User: The target is a DUF600 domain-containing protein from Gammaproteobacteria.

Target sequence: MEKTVDELYHEIAQGIVDAIDGEWQSAEVNFEYTGDSGEFDCVYVKEGGEQNLDFDVEFPTYKAFKAIHEITTEGGSNPWNRAKFVLERSGKFSIDFEWDQQLEDEIKANS

Starting minibinder: MKTTIFFDIEASERLLKMLKEKSKRPEWKKVKEKTIILKINKPEDIKKVPKVKRRLYRELKKVYPKVDVKLEYSEYALLKLLEENQ

Folding the sequences together gives this model.
Amino acid sequence: MEKTVDELYHEIAQGIVDAIDGEWQSAEVNFEYTGDSGEFDCVYVKEGGEQNLDFDVEFPTYKAFKAIHEITTEGGSNPWNRAKFVLERSGKFSIDFEWDQQLEDEIKANS
Amino acid sequence: MKTTIFFDIEASERLLKMLKEKSKRPEWKKVKEKTIILKINKPEDIKKVPKVKRRLYRELKKVYPKVDVKLEYSEYALLKLLEENQ
Repeated sequence: MEKTVDELYHEIAQGIVDAIDGEWQSAEVNFEYTGDSGEFDCVYVKEGGEQNLDFDVEFPTYKAFKAIHEITTEGGSNPWNRAKFVLERSGKFSIDFEWDQQLEDEIKANS
Repeated sequence: MKTTIFFDIEASERLLKMLKEKSKRPEWKKVKEKTIILKINKPEDIKKVPKVKRRLYRELKKVYPKVDVKLEYSEYALLKLLEENQ
């Protein structure tokens, strides 16, 4: 009964669709994860081209990113603490993971 | 600029320190207004969050005068709170 990464990506995409009012071209979710907190900066581009419009995500989206983190970092081979999920109006999406060493250093310095 | 943060209450002090460091970055200094929206991970912590909000606001205002800190209960936490009233 465990969800696959593909199922979790679709849950994130649905959360984006549910969060944005009106017509839009693309949406970007930036996620920063520390293990006991998750930080989102979310922006979208409106159908008319207006950029950098804010939107908000809800708890199911956060849980989806946590689950993806657990699956994708299992065994230690592909660590990450930042993710960028981009959804286009067509339904195409991409996700990119990043290891930010400065973030890791800040977490350790403030532990 | 709007940032939404889901957090465990136990991480609140570390979160404060990290936000203070972020406020020193050029990209944060260029932002005319910064809104931080706090959402708890655990519904049982809902009563503790207003104190954390006040602490975060007070401390961040010292280093970033145009910051605002909002408390919003996640949809999940609100549903759990409503269930307690049934």

All structures and all gains, losses and ties discussed here are computed estimates, not measurements. What does the binder mutation F7V do?

Advisor: F7V scores above the start and becomes the best design so far. Position 7, on the binder's first strand, rests against target S37 with either side chain. Nearby, binder K2 trades contact with target D54 for a salt bridge to D56, and binder T3 moves its hydrogen bond from target D41 to E39. Valine suits strands and may help this one settle against the target.

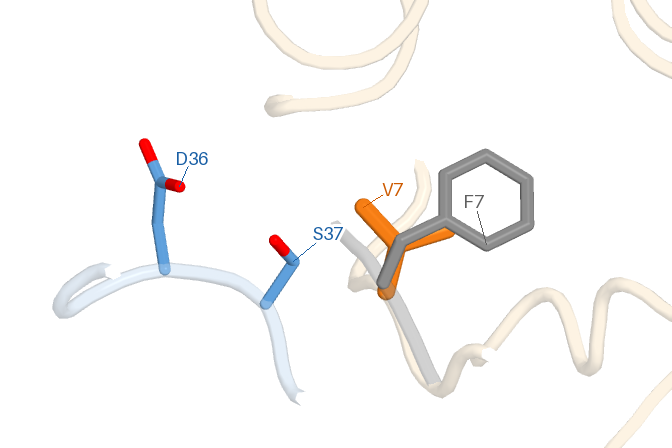
F7V beside target D36 and S37, with the old side chain gray, the new one orange and target residues blue. The close-ups each come from a single predicted structure, whose polar contacts are dashed; the text counts only contacts that most of the models share.

User: With V7 kept, what about D8F?

Advisor: It scores far below the best design so far and is dropped. Binder D8, on the first strand, only grazes target D36, yet with phenylalanine the binder cannot be placed reliably. The ring may be too bulky here, though there are no dependable new contacts to show it.

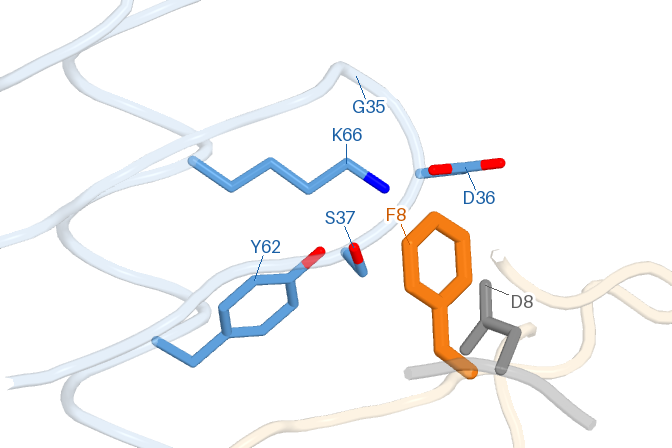
D8F with target D36, S37, Y62 and K66.

User: And D8E+R14K+K22R?

Advisor: This design is predicted to impair binding severely and is set aside. On the binder's first helix, R14 forms a salt bridge with target D36, and K22 pairs with target E32 and E39. The mutations preserve every charge, but no trustworthy arrangement of the complex emerges. Side-chain length or shape probably matters, although no single mutation can be blamed.

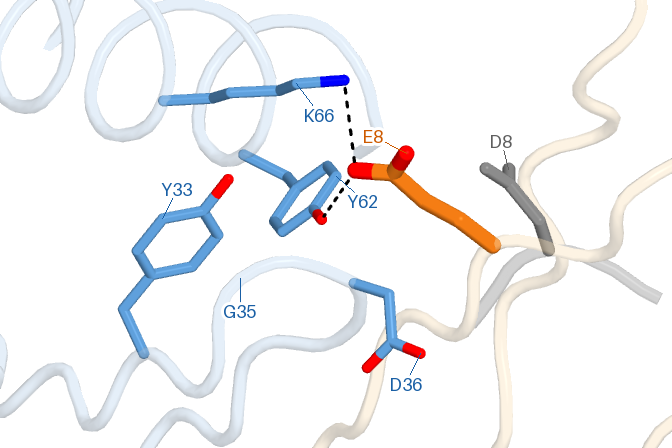
D8E with target Y33, D36, Y62 and K66.

User: How does S74V+E75D fare?

Advisor: The pair is predicted to stabilize the complex, and both mutations carry forward. On the binder's third strand, S74 has no lasting target contact, whereas V74 lies against target F59. Binder position 75 has no stable partner before or after. Elsewhere, binder E72 leaves target F59, and binder D8 gains a backbone hydrogen bond with target D36. Covering an aromatic ring with valine is a plausible benefit, but neither mutation is tested alone.

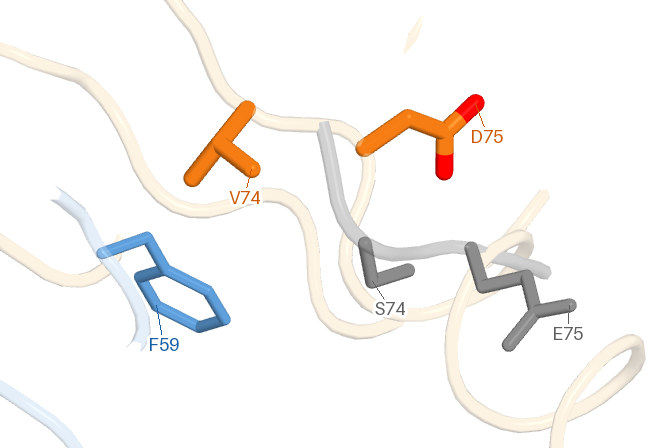
S74V+E75D near target F59, with the old binder laid onto the new pose.

User: What happens with F6L+Y76S?

Advisor: It is predicted to be strongly deleterious, so F6 and Y76 stay. On the first strand, L6 keeps the backbone hydrogen bond to target G38 and the packing against F40, F59 and Y62, but loses E58. On the fourth helix, Y76 leans on target F59 and K63, while S76 holds neither. Binder M18 also parts from target I107 and N110. Shrinking both aromatic residues may leave too little packing around target F59.

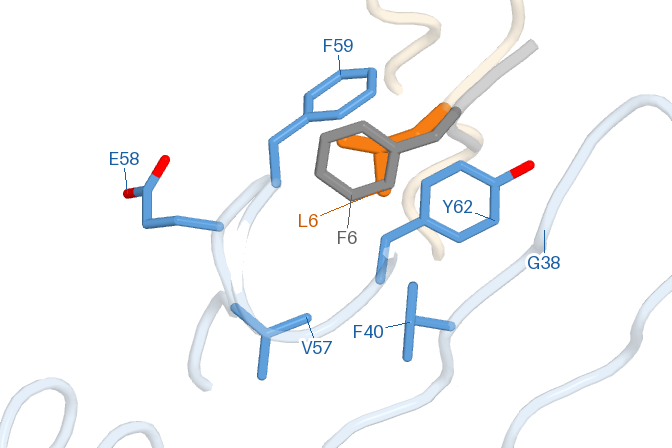
F6L among target F40, E58, F59 and Y62.

User: What about K39V?

Advisor: K39V is predicted to improve binding and joins the best design so far. This residue on the binder's second strand touches target F59 as either lysine or valine, and binder E83 loses a salt bridge to target K63, so the contacts alone do not explain the gain. A compact, nonpolar side chain may suit both the strand and the neighboring ring better.

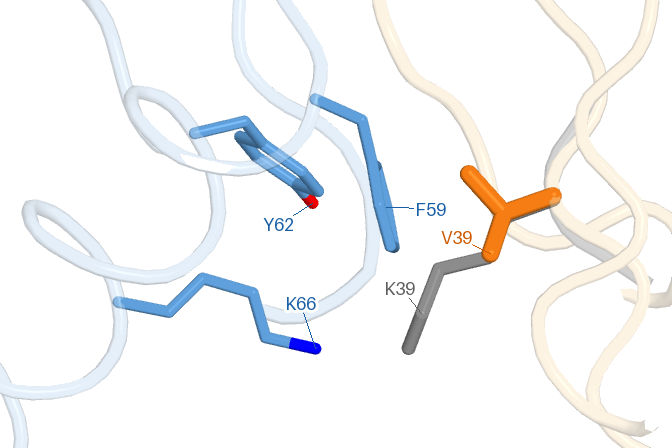
K39V with target F59, Y62 and K66.

User: What does M1R+T3I+K34L do?

Advisor: It scores above the best design so far, and all three mutations are kept. On the first strand, M1 only brushes target D41, whereas R1 packs against it and forms a salt bridge. I3 loses threonine's hydrogen bond to target E39 but still lies across E39 and D41. On the second strand, L34 gives up lysine's salt bridge to target E39, which binder W28 now touches. Firmer contact with target D41 may contribute, but the credit belongs to the group.

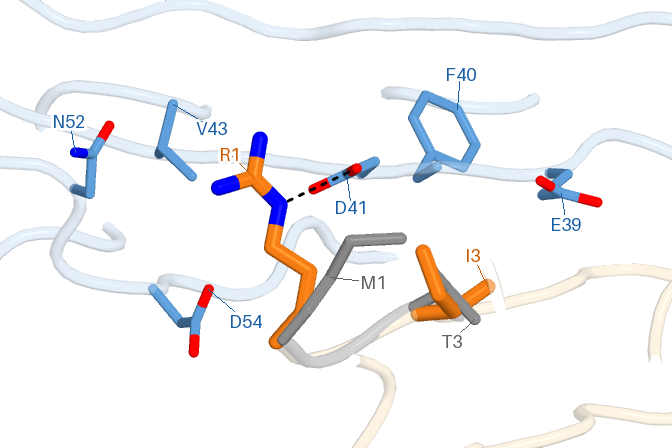
M1R+T3I with target E39, F40, D41 and D54.

User: And R1L+Y76L?

Advisor: This pair is predicted to destabilize the complex and is not kept. Binder L1 loses the salt bridge and hardly reaches target D41. Binder L76 still meets target F59 but no longer K63, and binder T4 loses its hydrogen bond to target D56. Either mutation, or both, could account for the drop.

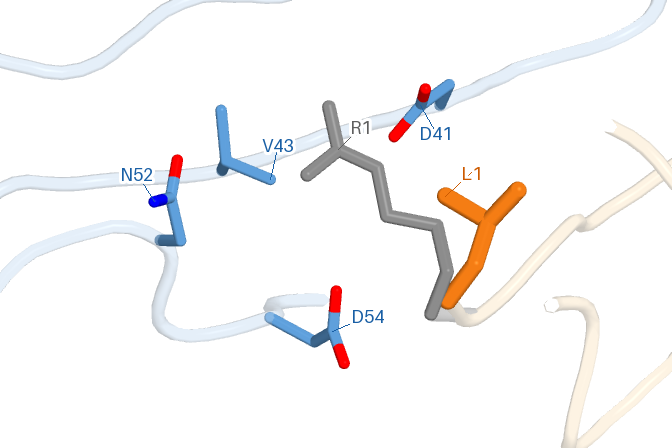
R1L with target D41, V43, N52 and D54.

User: How about R14Y+R25Y?

Advisor: The combination is predicted to be harmful, so both arginines remain. Binder Y14 lies against target N110 and S111 but lacks the salt bridge to D36. In a binder loop, Y25 replaces a salt bridge to target E106 with hydrogen bonds to Q102 and E106, and removes a positive charge near target R82. That relief may not repay the lost charge pairs, especially as binder D8 now sits close to the like-charged target D36.

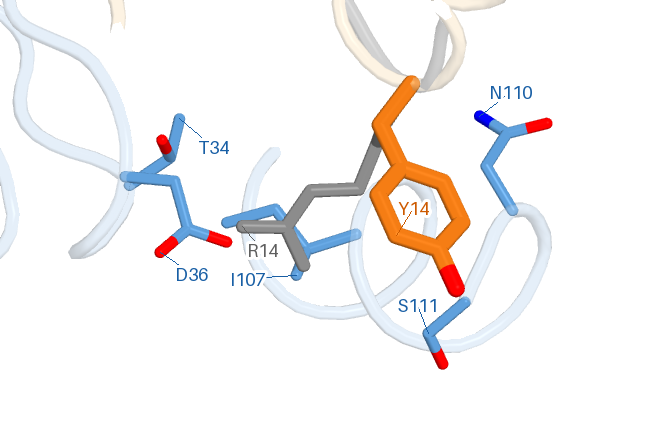
R14Y with target D36, I107, N110 and S111.

User: What is the result for K17S+M18L+K22Y?

Advisor: It scores below the best design so far and is discarded. All three positions lie on the binder's first helix. S17 still touches target N110, while L18 keeps target E106 but loses I107 and N110. Y22 offers a hydrogen bond to target E32 in place of lysine's salt bridges to E32 and E39. The helix may fit less well overall, though the individual effects cannot be separated.

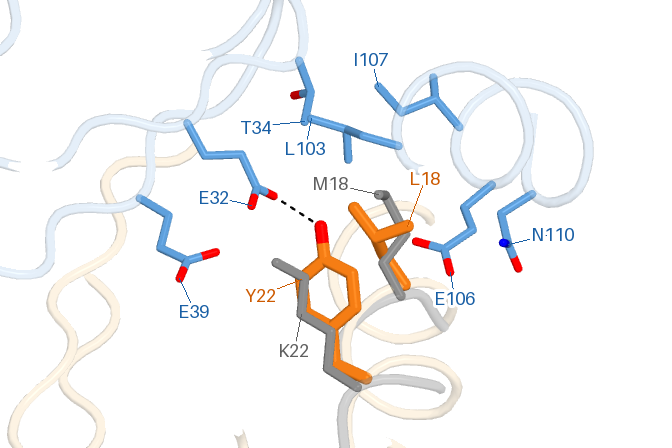
M18L+K22Y with target E32, E39, E106, I107 and N110.

User: What does I3R do?

Advisor: It is predicted to be neutral, and I3 stays. Binder R3 keeps the packing against target E39 and D41 and adds salt bridges to both. Meanwhile, binder R1 gains a salt bridge to target D54 but stops packing against D41. Charge pairs may bring little net reward here, perhaps because forming them means shedding water.

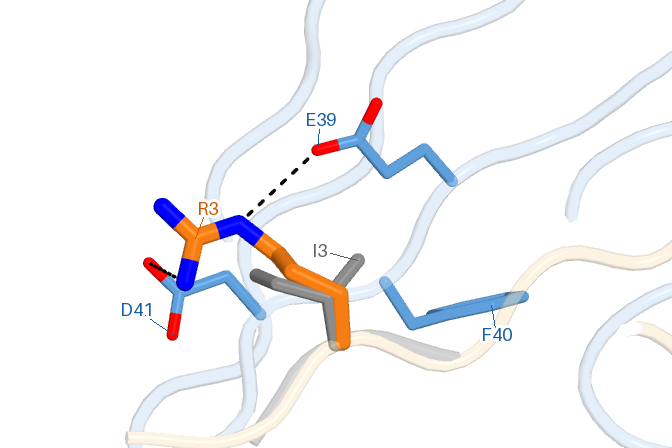
I3R with target E39, F40 and D41.

User: And K22Q?

Advisor: K22Q scores about level with the best design so far, which stands. The salt bridges to target E32 and E39 give way to a hydrogen bond with target E106, and binder W28 loses touch with target E39. A positive charge at binder position 22 therefore seems dispensable, at least when a polar replacement finds another partner.

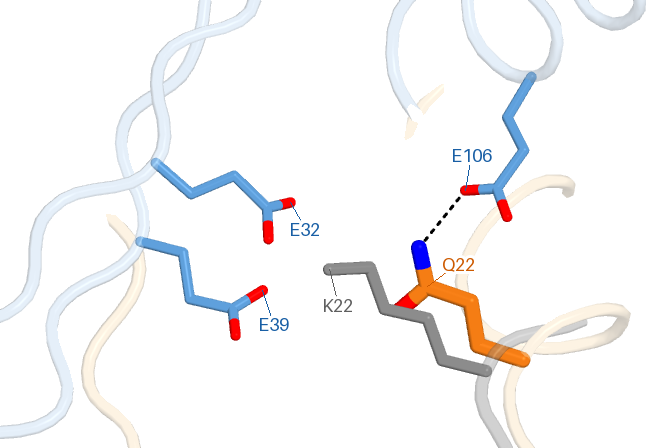
K22Q with target E32, E39 and E106.

User: How does F6H compare?

Advisor: It is predicted to be harmless, but is not adopted. Binder H6 retains the backbone hydrogen bond with target G38 and nestles against F40, F59 and Y62, losing only E58. Leucine makes those same contacts, so losing E58 is unlikely to explain the steep fall of F6L+Y76S by itself. That fall could reflect a preference for a flat ring at position 6, the serine at 76, or both.

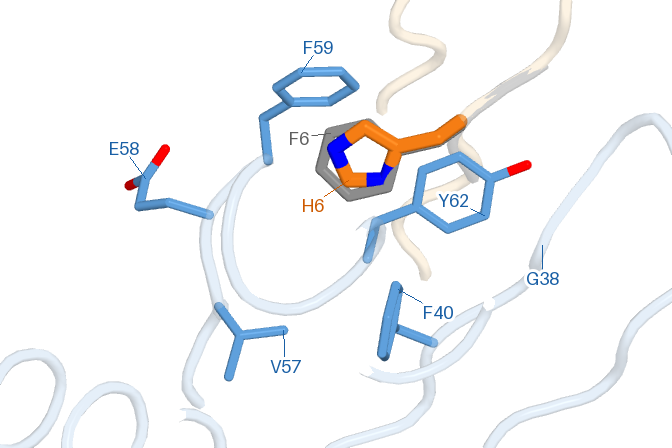
F6H among target G38, F40, E58, F59 and Y62.

User: What about I5E?

Advisor: The predicted effect is neutral, and I5 is retained. On the first strand, glutamate lies against target E39 as isoleucine does, now bringing like charges together. Binder T4 also loses its hydrogen bond to target D56, and binder R1 and M18 lose some packing. These contacts do not explain why the mutation is tolerated.

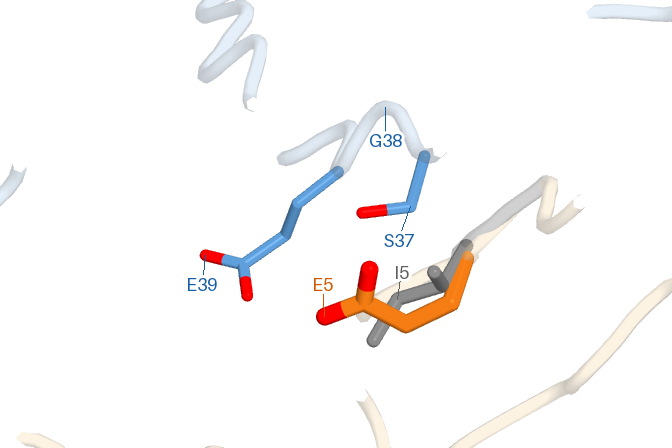
I5E with target S37, G38 and E39.

User: What happens with R1Q+Y76E?

Advisor: It scores about the same as the best design so far and does not replace it. Binder Q1 stays against target D41, with a hydrogen bond instead of a salt bridge. Binder E76 keeps contact with target F59 and forms a salt bridge with K63. Both positions hold their partners through different chemistry, which may explain the tie.

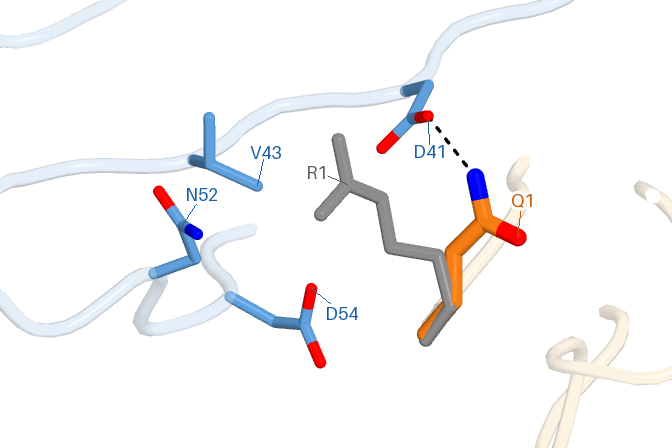
R1Q with target D41, V43, N52 and D54.

User: And R1M+Y76N?

Advisor: This pair is predicted to leave binding about unchanged, so R1 and Y76 remain. Binder M1 rests on target D41 without a salt bridge, and binder N76 touches target F59 but not K63. Neither lost contact appears essential. R1L+Y76L loses them too, so its lower standing may instead involve the nearly complete retreat from target D41, or a poorer fit of leucine at binder position 76.

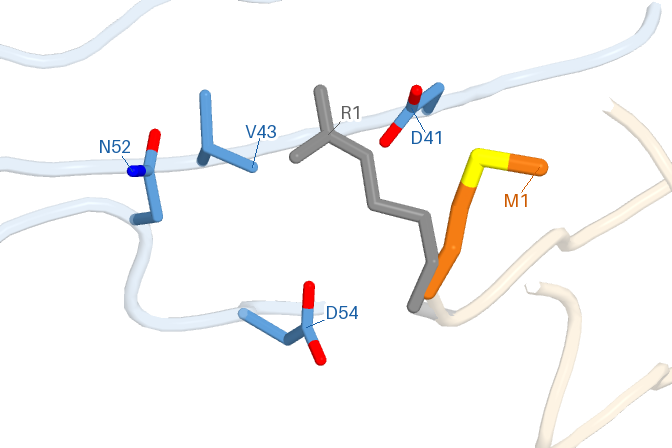
R1M with target D41, V43, N52 and D54.

User: What does D8N do?

Advisor: D8N is predicted to be harmless, with no gain to carry forward. Binder N8 preserves the packing and backbone hydrogen bond with target D36, although binder T4 and M18 lose some contacts. Beside the results for D8F and the design containing D8E, both made on an earlier binder, this suggests that compact size matters more here than charge.

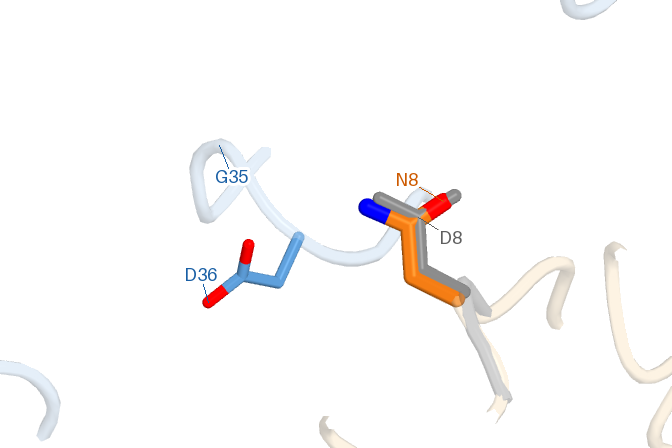
D8N with target G35 and D36.

User: How about M18R?

Advisor: It scores roughly even with the best design so far, and M18 stays. Methionine lies along target E106, I107 and N110, while arginine turns toward target T34 and hydrogen-bonds to S37. Binder R14 also leaves target N110. The new contacts may compensate for those given up on the target's helix.

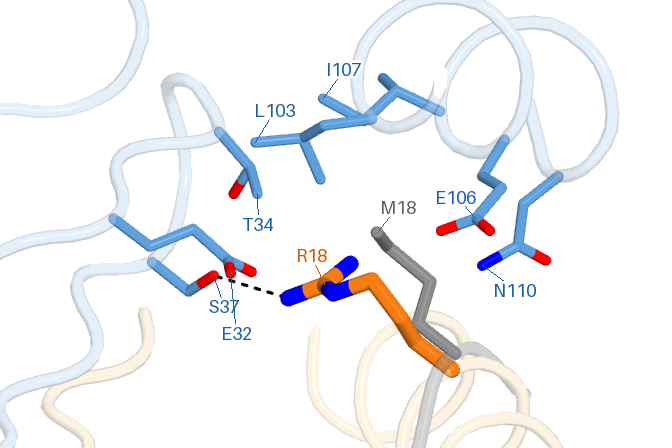
M18R with target T34, S37, E106, I107 and N110.

User: And K17M?

Advisor: K17M is predicted to be neutral and is not taken up. Binder position 17 touches target N110 with either side chain, so that contact does not seem to depend on lysine's charge.

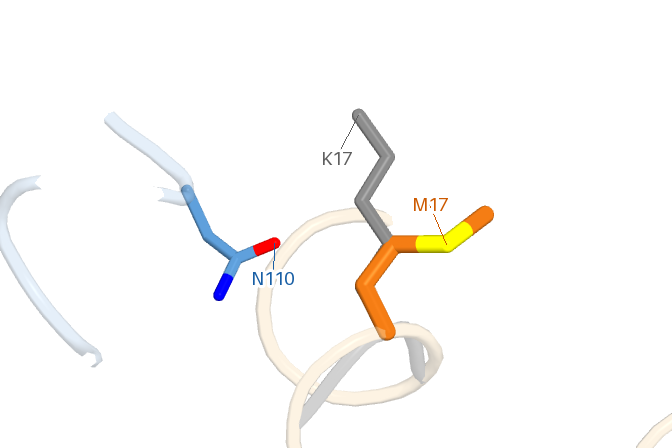
K17M beside target N110.

User: Which design is best overall, and what does this target want from a binder?

Advisor: The best carries M1R+T3I+F7V+K34L+K39V+S74V+E75D. It scores far above the start, and its interface is predicted with confidence.

Final sequence: RKITIFVDIEASERLLKMLKEKSKRPEWKKVKELTIILVINKPEDIKKVPKVKRRLYRELKKVYPKVDVKLEYVDYALLKLLEENQ

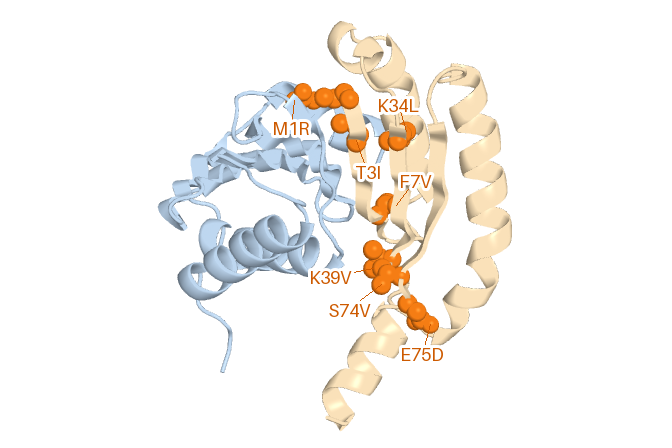
The whole final complex, with the target pale blue, the binder pale orange and side chains that differ from the start as orange spheres.

The predictions favor a first strand that pairs with the target's backbone, joining binder T4, F6 and D8 to target F40, G38 and D36. Along that strand, they favor valine over phenylalanine at 7, a compact aspartate or asparagine at 8, and a residue at 1 that reaches target D41, such as arginine, glutamine or methionine. They also favor packing around target F59, with a ring at binder position 6, valine at 39, valine at 74 (tested only with E75D) and a side chain at 76 that stays in contact.

Elsewhere, the best design pairs binder R14 and R25 with target D36 and E106, and lays binder M18 along the target's helix. Binder positions 3, 5, 17, 18 and 22 each tolerate a different chemistry, and extra salt bridges bring no assured gain. The predictions argue most strongly against phenylalanine at 8, F6L+Y76S and the seemingly conservative D8E+R14K+K22R. They also disfavor leucines at both 1 and 76, tyrosines at both 14 and 25, and K17S+M18L+K22Y.